# Reshaping a nanobody against a DUF3764 protein

The target was a DUF3764 domain-containing protein from Rhodobacterales.

Target sequence: MKTQVMTFNISNTFEEWVESFDSHRELQAAAGMMPLFRGPHEDDPQKVCVVIQVEDDAKLAAFMAENEASILESGHLLHTTESNTYL

Starting nanobody: QVQLQESGGGLVQPGGSLRLSCAASGRIDGFYQMSWFRQAPGKEREFVAVASRSGSSAFYADSVQGRFTVSRDDAKNTVYLQMNSLKPEDTAVYYCAIVSFSSSSGIQHYWGQGTQVTVSA

This is the structural model for those sequences.
């Protein structure tokens, strides 16, 4: 199990983004992923933090590739993403 | 390593059109997105557009919405930027970019050399 801490900007409102993020809960669980936290930056509602446990990084990468269109549609701007992995 | 080559820049009159292309070569591990950025003289590099691999979704900076169209040819590993109704404010070096995410490399950013677009009355 690894923990990923991700920050990124969104093009939608946080409410629109979180609805989309939460709608993928069953797909995330099937892919061995468990969100621990999702929330906006206190000073910038267009900046989001996600903390997610993953069985392995390959499953996270595969999930993102399979759901690329809905990730982009949720407003996640991948070019703004920073990620750090913790054990 | 990934290499990006932009083409299609040039000099155009206001109201004109240009189509930029960017071909990626080399191996890209994992999930990635291709996007366009630009940098005008004396300004910071700014985001222009991004498209999903399937072409089903795209996102644009407000300043180009409705005038620019991004598209992908996934078989050729190529992204395009159709620029219509060009304005002098669109004058910049345009960069192709890849951001990727993989289990082995984490998040990686790749940039092309840029192609000049000049919109002059």
């Amino acid at each position: 199990m690894k923990t990923q801490v991700m920050t990124f900007n969104i093009s939608n409102t946080f409410e629109e983004w979180v609805e989309s993020f939460d709608s993928h809960r069953e797909l995330q669980a099937a892919a061995g992923m468990m969100p621990l936290f999702r929330g906006p930056h206190e000073d910038d509602p267009q900046k989001v933090c996600v903390v997610i446990q993953v069985e392995d990084d390959a499953k996270l990468a595969a999930f993102m590739a399979e759901n690329e269109a809905s990730i982009l549609e949720s407003g996640h701007l991948l070019h703004t993403t920073e990620s750090n992995t913790y054990l | 390593q990934v290499q990006l080559q932009e083409s299609g820049g040039g000099l155009v009159q206001p109201g004109g059109s240009l189509r930029l292309s960017c071909a990626a070569s080399g191996r890209i591990d994992g999930f990635y997105q291709m996007s366009w950025f630009r940098q005008a003289p004396g300004k910071e590099r700014e985001f222009v557009a991004v498209a999903s691999r399937s072409g089903s979704s795209a996102f644009y900076a407000d300043s180009v919405q409705g005038r620019f169209t991004v598209s992908r040819d996934d078989a050729k590993n190529t992204v395009y930027l159709q620029m219509n109704s060009l304005k002098p404010e669109d004058t910049a070096v345009y960069y192709c970019a890849i951001v990727s995410f993989s289990s082995s490399s984490g998040i990686q950013h790749y940039w092309g050399q840029g192609t000049q677009v000049t919109v002059s009355a």

Every structure and binding verdict here came from prediction, not measurement.

## The loops facing the target's helices

The first mutant, p.Arg53Trp (numbered sequentially along the chain), was predicted to weaken binding sharply. In CDR2, the binder's Arg53 had made a backbone hydrogen bond with target Glu68, but the mutant could not be placed reliably. A bulky, neutral ring may suit this acidic neighbour less than flexible, positive arginine.

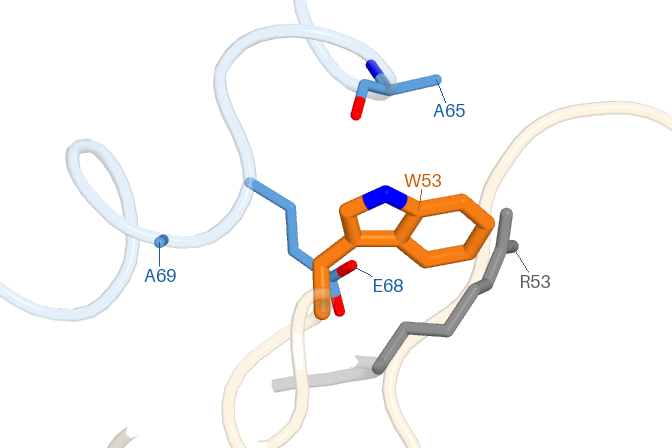
p.Arg53Trp overlaid on the earlier pose, with the old side chain gray, the new one orange and target Ala65, Glu68 and Ala69 blue. Throughout, dashed lines are the polar contacts of just the one model drawn; the description keeps to bonds found in a majority of the models.

With p.Ser57Ala, predicted binding was essentially unchanged. Serine had touched target Leu72 and hydrogen-bonded to Glu73, whereas alanine rested against both and Ala69, perhaps offsetting the lost bond. The starting design remained the template, the best design so far.

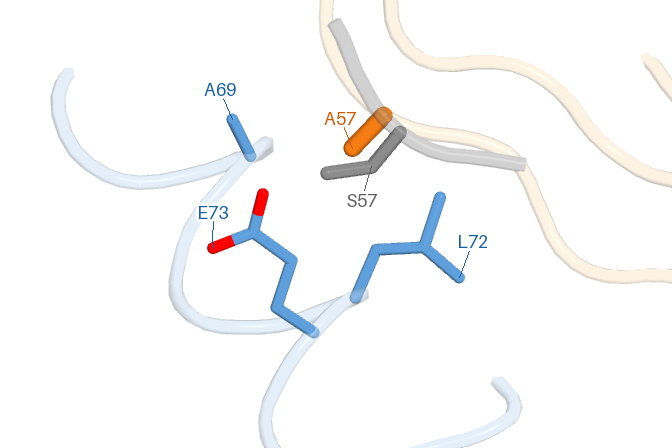
p.Ser57Ala beside target Ala69, Leu72 and Glu73.

The pair p.Tyr32Val + p.Phe101Ser was far less likely to bind, by the model. Tyr32 had only grazed target Glu68, while Phe101 in CDR3 had covered target Leu60, Ala61 and Met64. No dependable pose emerged. Losing that hydrophobic cover is a plausible cause, though neither substitution was tested alone.

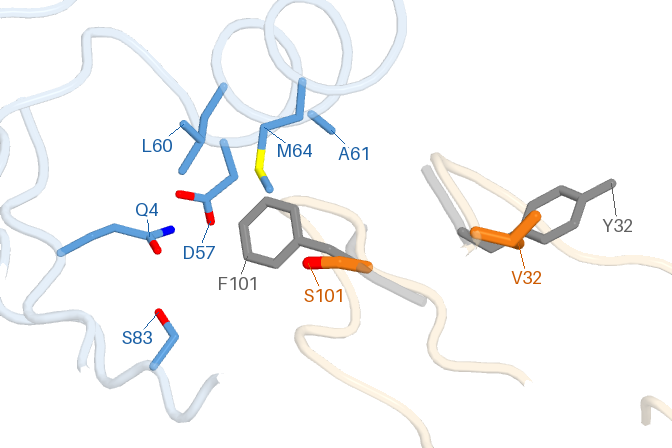
p.Tyr32Val + p.Phe101Ser overlaid on the earlier pose, near target Leu60, Ala61 and Met64.

In silico, p.Ser103Tyr roughly matched the template. Serine had sat against target Asp57 and Ala58; tyrosine merely brushed Asp57, and binder Ser57 lost its contacts. The larger ring apparently found nothing useful to fill.

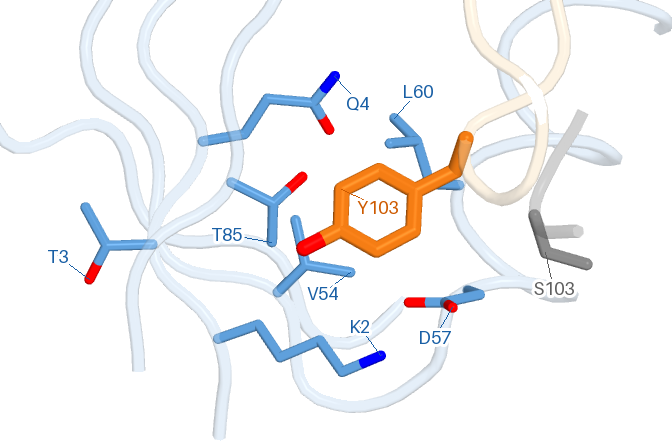
p.Ser103Tyr near target Gln4, Val54 and Asp57.

Combining p.Tyr32His + p.Gln33Met was predicted to diminish binding greatly. These CDR1 positions had skimmed target Glu68 and leaned on Leu78, respectively. Without a trustworthy pose for the mutant, the contacts could not explain the loss.

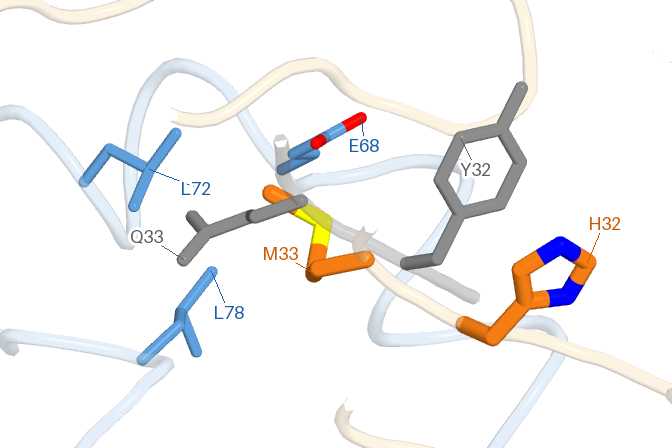
p.Tyr32His + p.Gln33Met near target Glu68, Leu72 and Leu78.

The mutant p.Gln33Arg + p.Arg53Glu underperformed badly in silico, and its placement was uncertain. It put a positive charge where Gln33 had met hydrophobic target Leu78, and a negative one where Arg53 had met acidic target Glu68. Either mismatch could have been responsible.

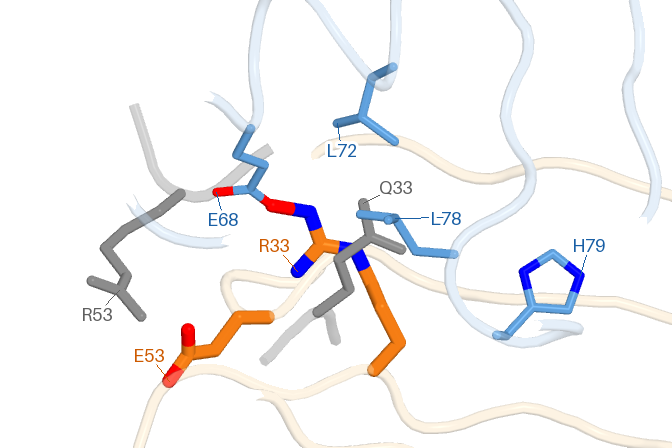
p.Gln33Arg + p.Arg53Glu near target Glu68, Leu78 and His79.

## CDR2, CDR3 and the surface around target Thr81

For p.Phe59Leu + p.Ile107Asn, predicted binding held level. The smaller Leu59 kept target Leu77 but no longer reached Ser11, and Asn107 replaced packing against target Thr81 with a hydrogen bond to its backbone. Gains and losses, here and elsewhere, seemed to cancel.

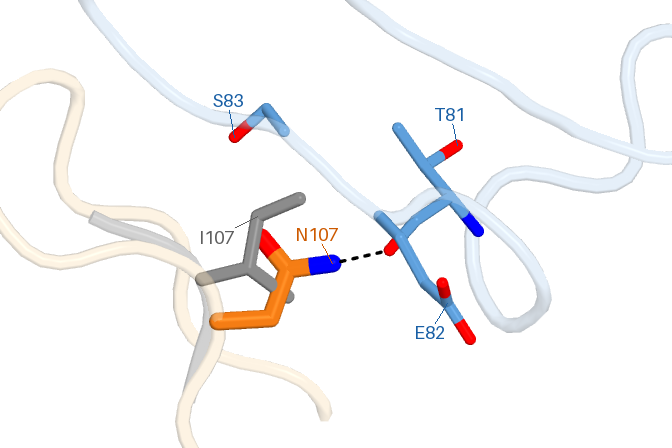
p.Ile107Asn beside target Thr81, Glu82 and Ser83.

The substitution p.Ser103Asn made little difference to modelled binding. Asparagine stayed against target Ala58 and let go of Asp57, suggesting that this template depended little on that contact.

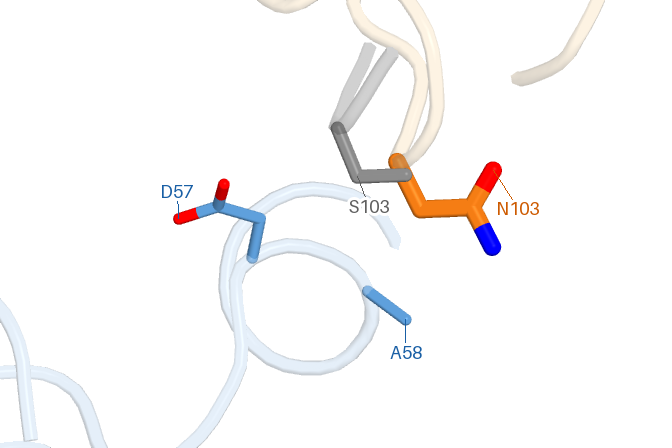
p.Ser103Asn beside target Asp57 and Ala58.

By the model, p.Ser52Asn + p.Ile107Gly was less likely to bind. Ser52 had rested on target Glu68 and Ile107 on target Thr81, and no reliable pose was found without them. Asparagine may have crowded CDR2, or glycine may have loosened CDR3.

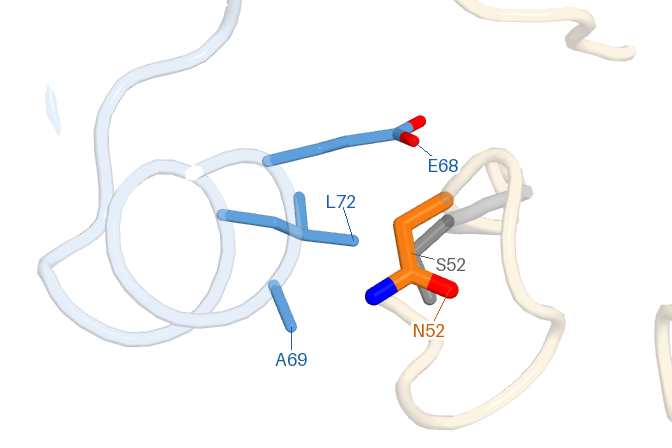
p.Ser52Asn overlaid on the earlier pose, near target Glu68, Ala69 and Leu72.

On its own, p.Ile107Val was predicted to strengthen binding, and this mutant became the template. Valine kept target Thr81 and added packing and a backbone hydrogen bond with Ser83. More of CDR3 engaged too: Phe101 reached target Thr81, Ser102 made a backbone hydrogen bond with target Gln4, and Ser103 met target Val54. In exchange, binder Phe31 left target Leu78, and binder Ser57 loosened from target Leu72 and Glu73. Valine is branched like isoleucine but one carbon smaller, which may have let the loop settle closer to the target's strands.

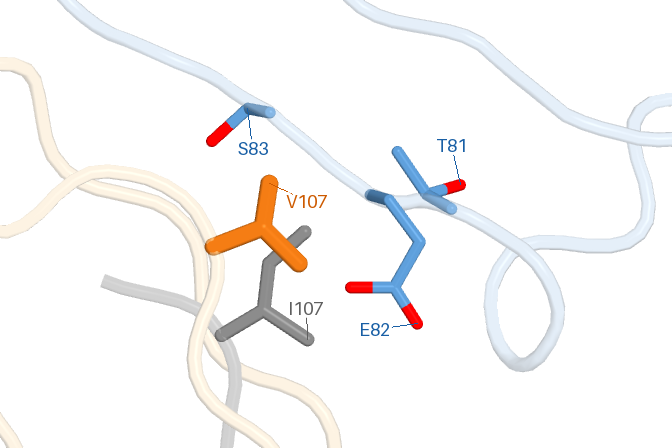
p.Ile107Val beside target Thr81, Glu82 and Ser83.

Against this template, p.Ser57Tyr + p.Phe101Ile came out about even in silico. Tyr57 lay against target Ala69, Leu72 and Glu73, where serine had made only glancing contact. Ile101, however, scarcely reached target Met64 and Leu78 and lost Thr81, all partners of the phenylalanine. One loop's gain may have paid for the other's loss.

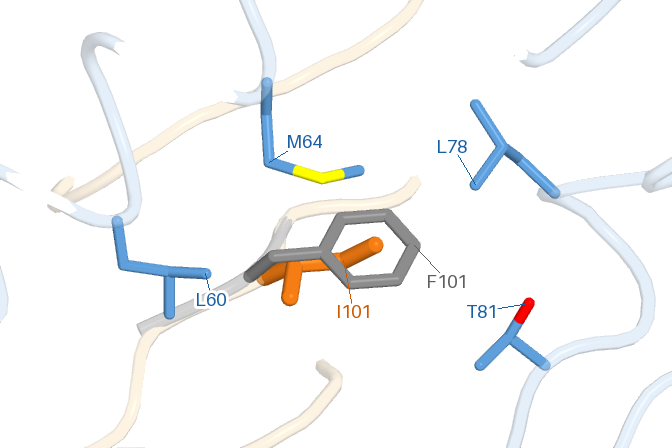
p.Phe101Ile near target Leu60, Met64, Leu78 and Thr81.

Next, p.Ala58Thr outperformed the template in silico and was carried forward. The binder's Ala58 had no consistent target contact, and threonine only brushed target Leu72, too little to explain the result. Neighbouring binder Ser57 was again hydrogen-bonded to target Glu73, so the branched side chain may have helped position CDR2.

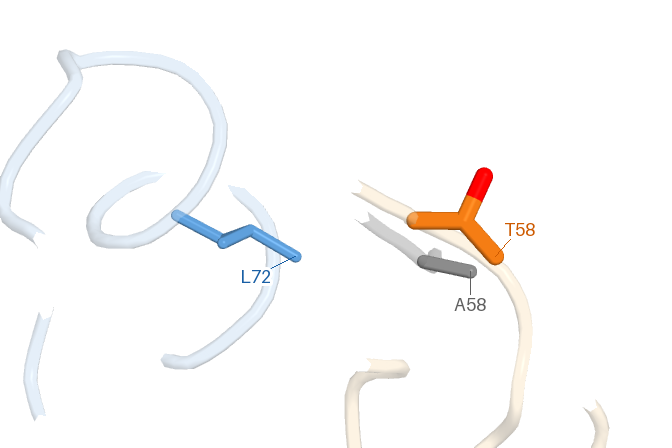
p.Ala58Thr beside target Leu72.

## The CDR3 tip and the edges of the interface

Together, p.Ser103Ala + p.His109Phe were predicted to weaken binding. Ser103 had touched target Val54 and hydrogen-bonded to Asp57; alanine rested on Asp57 and made a backbone hydrogen bond with target Gln4. Phe109 lay against target His79 but could not reproduce histidine's hydrogen bond to the target's Thr81 backbone, and binder Val107 lost its packing with target Ser83. The missing polar bonds may have outweighed the new contacts.

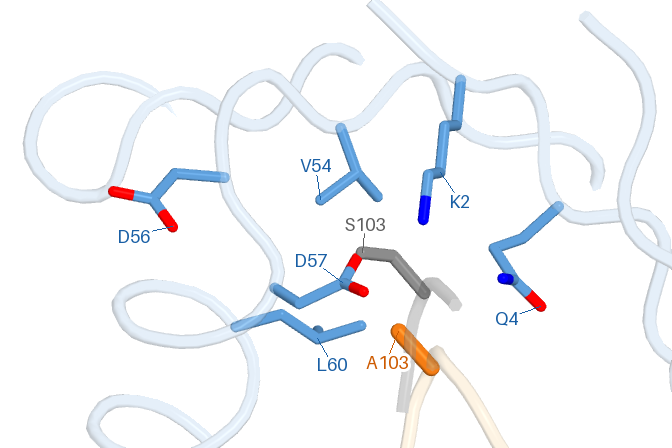
p.Ser103Ala near target Gln4, Val54 and Asp57.

The CDR2 mutant p.Ser54Gly was less likely to bind, according to the model. Neither residue held a lasting target contact, although binder Phe31 lost target Ala61. The effect was presumably indirect, perhaps through a more flexible loop.

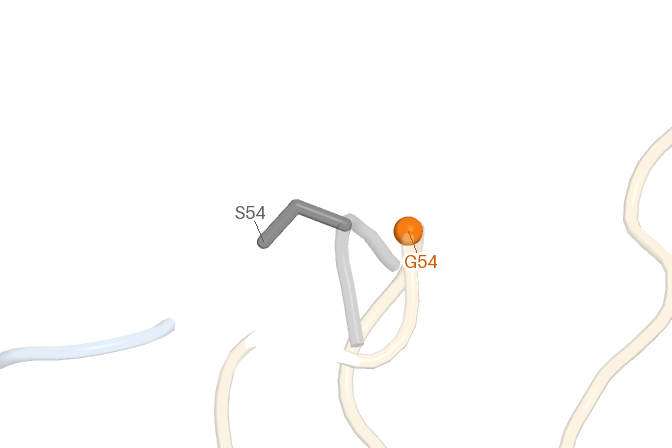
p.Ser54Gly, with no target residue close enough to draw.

With p.Ser102Arg, predicted binding diminished steeply. Serine's backbone hydrogen bond with target Gln4 disappeared, and arginine found no stable partner. Despite some new contacts elsewhere, binder Gln33 lost its bond to target Glu68, and binder Phe101 left target Thr81. The long, charged side chain probably did not fit the loop shape that brought the backbone to the strand.

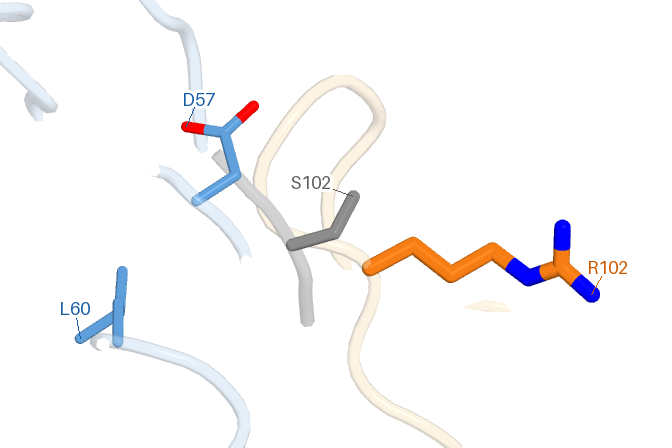
p.Ser102Arg near target Asp57 and Leu60.

Adding a hydroxyl through p.Phe31Tyr left predicted binding about where it was. The ring kept target Ala61, Met64, Ala65 and Glu68. Binder Tyr31 and Ser54 gained hydrogen bonds to that glutamate while binder Gln33 lost its own, apparently an even exchange.

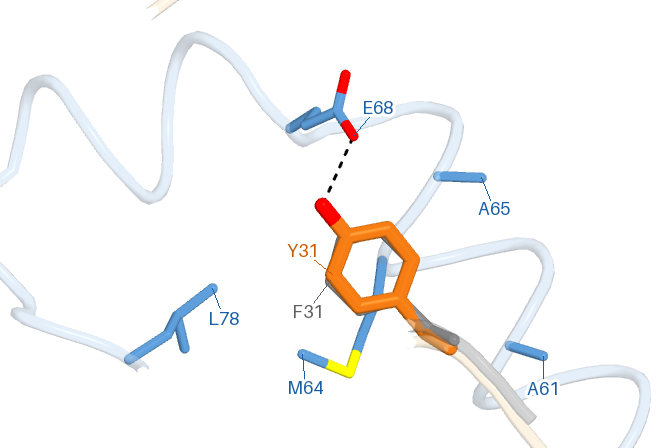
p.Phe31Tyr beside target Ala61, Met64, Ala65 and Glu68.

The pair p.Ser57Ala + p.Ser103Ala was predicted to boost binding and joined the template. Ala57 kept target Leu72, giving up Ala69 and the bond to Glu73. Ala103 kept target Val54 and the backbone hydrogen bond with Asp57, replacing serine's side-chain bond with packing. Small nonpolar groups may fit here at a lower cost in shed water than hydroxyls. Neither substitution can take sole credit: on earlier templates, the first had been neutral alone, and the second had underperformed in silico alongside p.His109Phe.

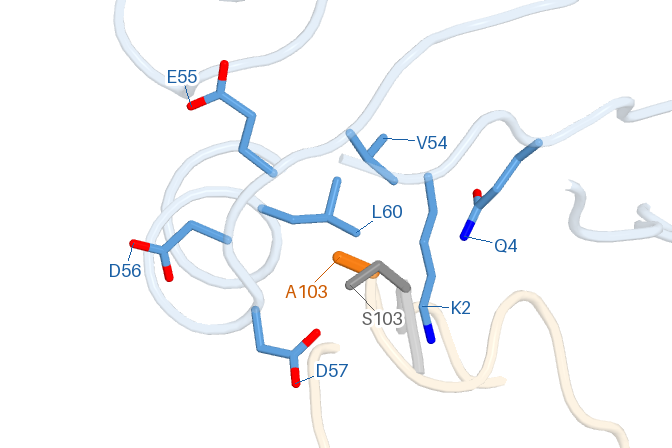
p.Ser103Ala near target Val54, Asp57 and Leu60.

In silico, p.Gln108Tyr underperformed by a wide margin. Neither side chain engaged the target steadily, yet binder Ser102 lost its bond with target Gln4, and binder Ala103 lost target Val54 and its bond with Asp57. The ring may have shifted CDR3 and pulled its tip away.

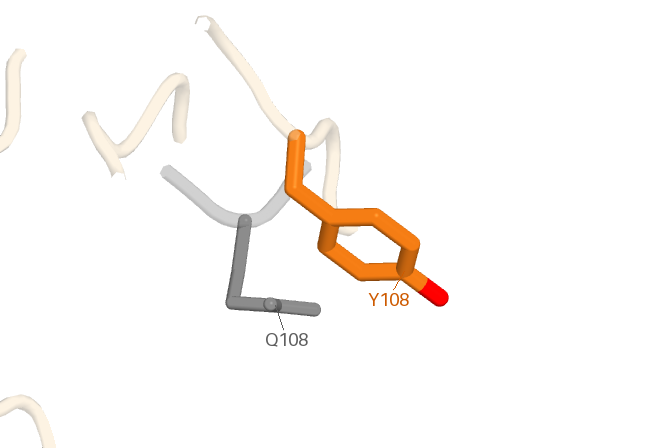
p.Gln108Tyr, with the old binder overlaid on the new pose and no target residue close enough to draw.

The substitution p.Gly106Ser was predicted to weaken binding severely. Glycine had lightly touched target Gln4, Ser83 and Thr85, while serine grazed only Ser83. The same contacts of binder Ser102 and Ala103 vanished again, suggesting that the loop needed glycine's small size or backbone freedom.

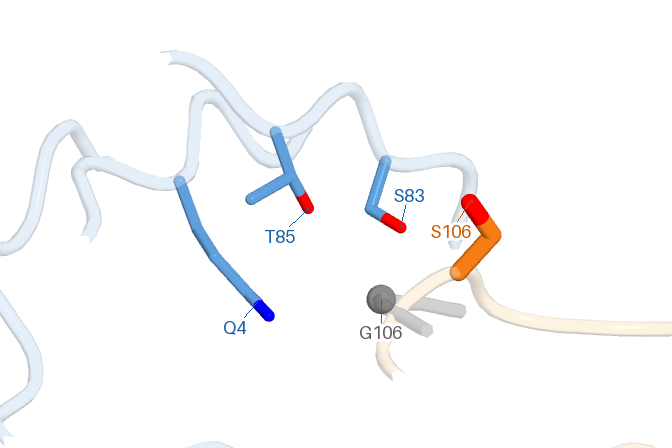
p.Gly106Ser near target Gln4, Ser83 and Thr85.

## The whole interface

The best design carried p.Ser57Ala + p.Ala58Thr + p.Ser103Ala + p.Ile107Val. By the model, it was far more likely to bind than the starting nanobody, and its interface was predicted with confidence.

Final nanobody: QVQLQESGGGLVQPGGSLRLSCAASGRIDGFYQMSWFRQAPGKEREFVAVASRSGSATFYADSVQGRFTVSRDDAKNTVYLQMNSLKPEDTAVYYCAIVSFSASSGVQHYWGQGTQVTVSA

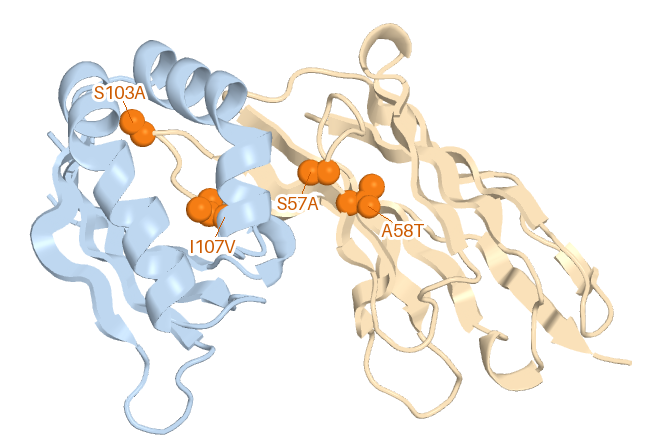
The final complex, with the target pale blue, the binder pale orange and the side chains that differ from the start as orange spheres.

The predictions favored hydrophobic cover for target Met64, Leu78 and His79, supplied by binder Phe31, Val99 and Phe101 and framework Phe37 and Phe47. Around target Glu68, they favored keeping the binder's polar Gln33 and Ser52 and positive Arg53. Near target Leu72, binder position 57 accepted several side chains, and threonine was preferred to alanine at 58.

They also favored a CDR3 of small residues, able to make backbone hydrogen bonds: Ser102 with target Gln4, Ala103 with target Asp57, Ser104 with target Lys2 and Asp57, and Val107 with target Ser83. Binder His109 added a bond to the target's Thr81 backbone.

The predictions argued against tryptophan at binder position 53, arginine at 102 and, less certainly, an acid at 53 or a small polar residue at 101. They also discouraged treating binder Ser54, Gly106 and Gln108 as free to change, since even residues with little or no target contact appeared to support the shape of the loops.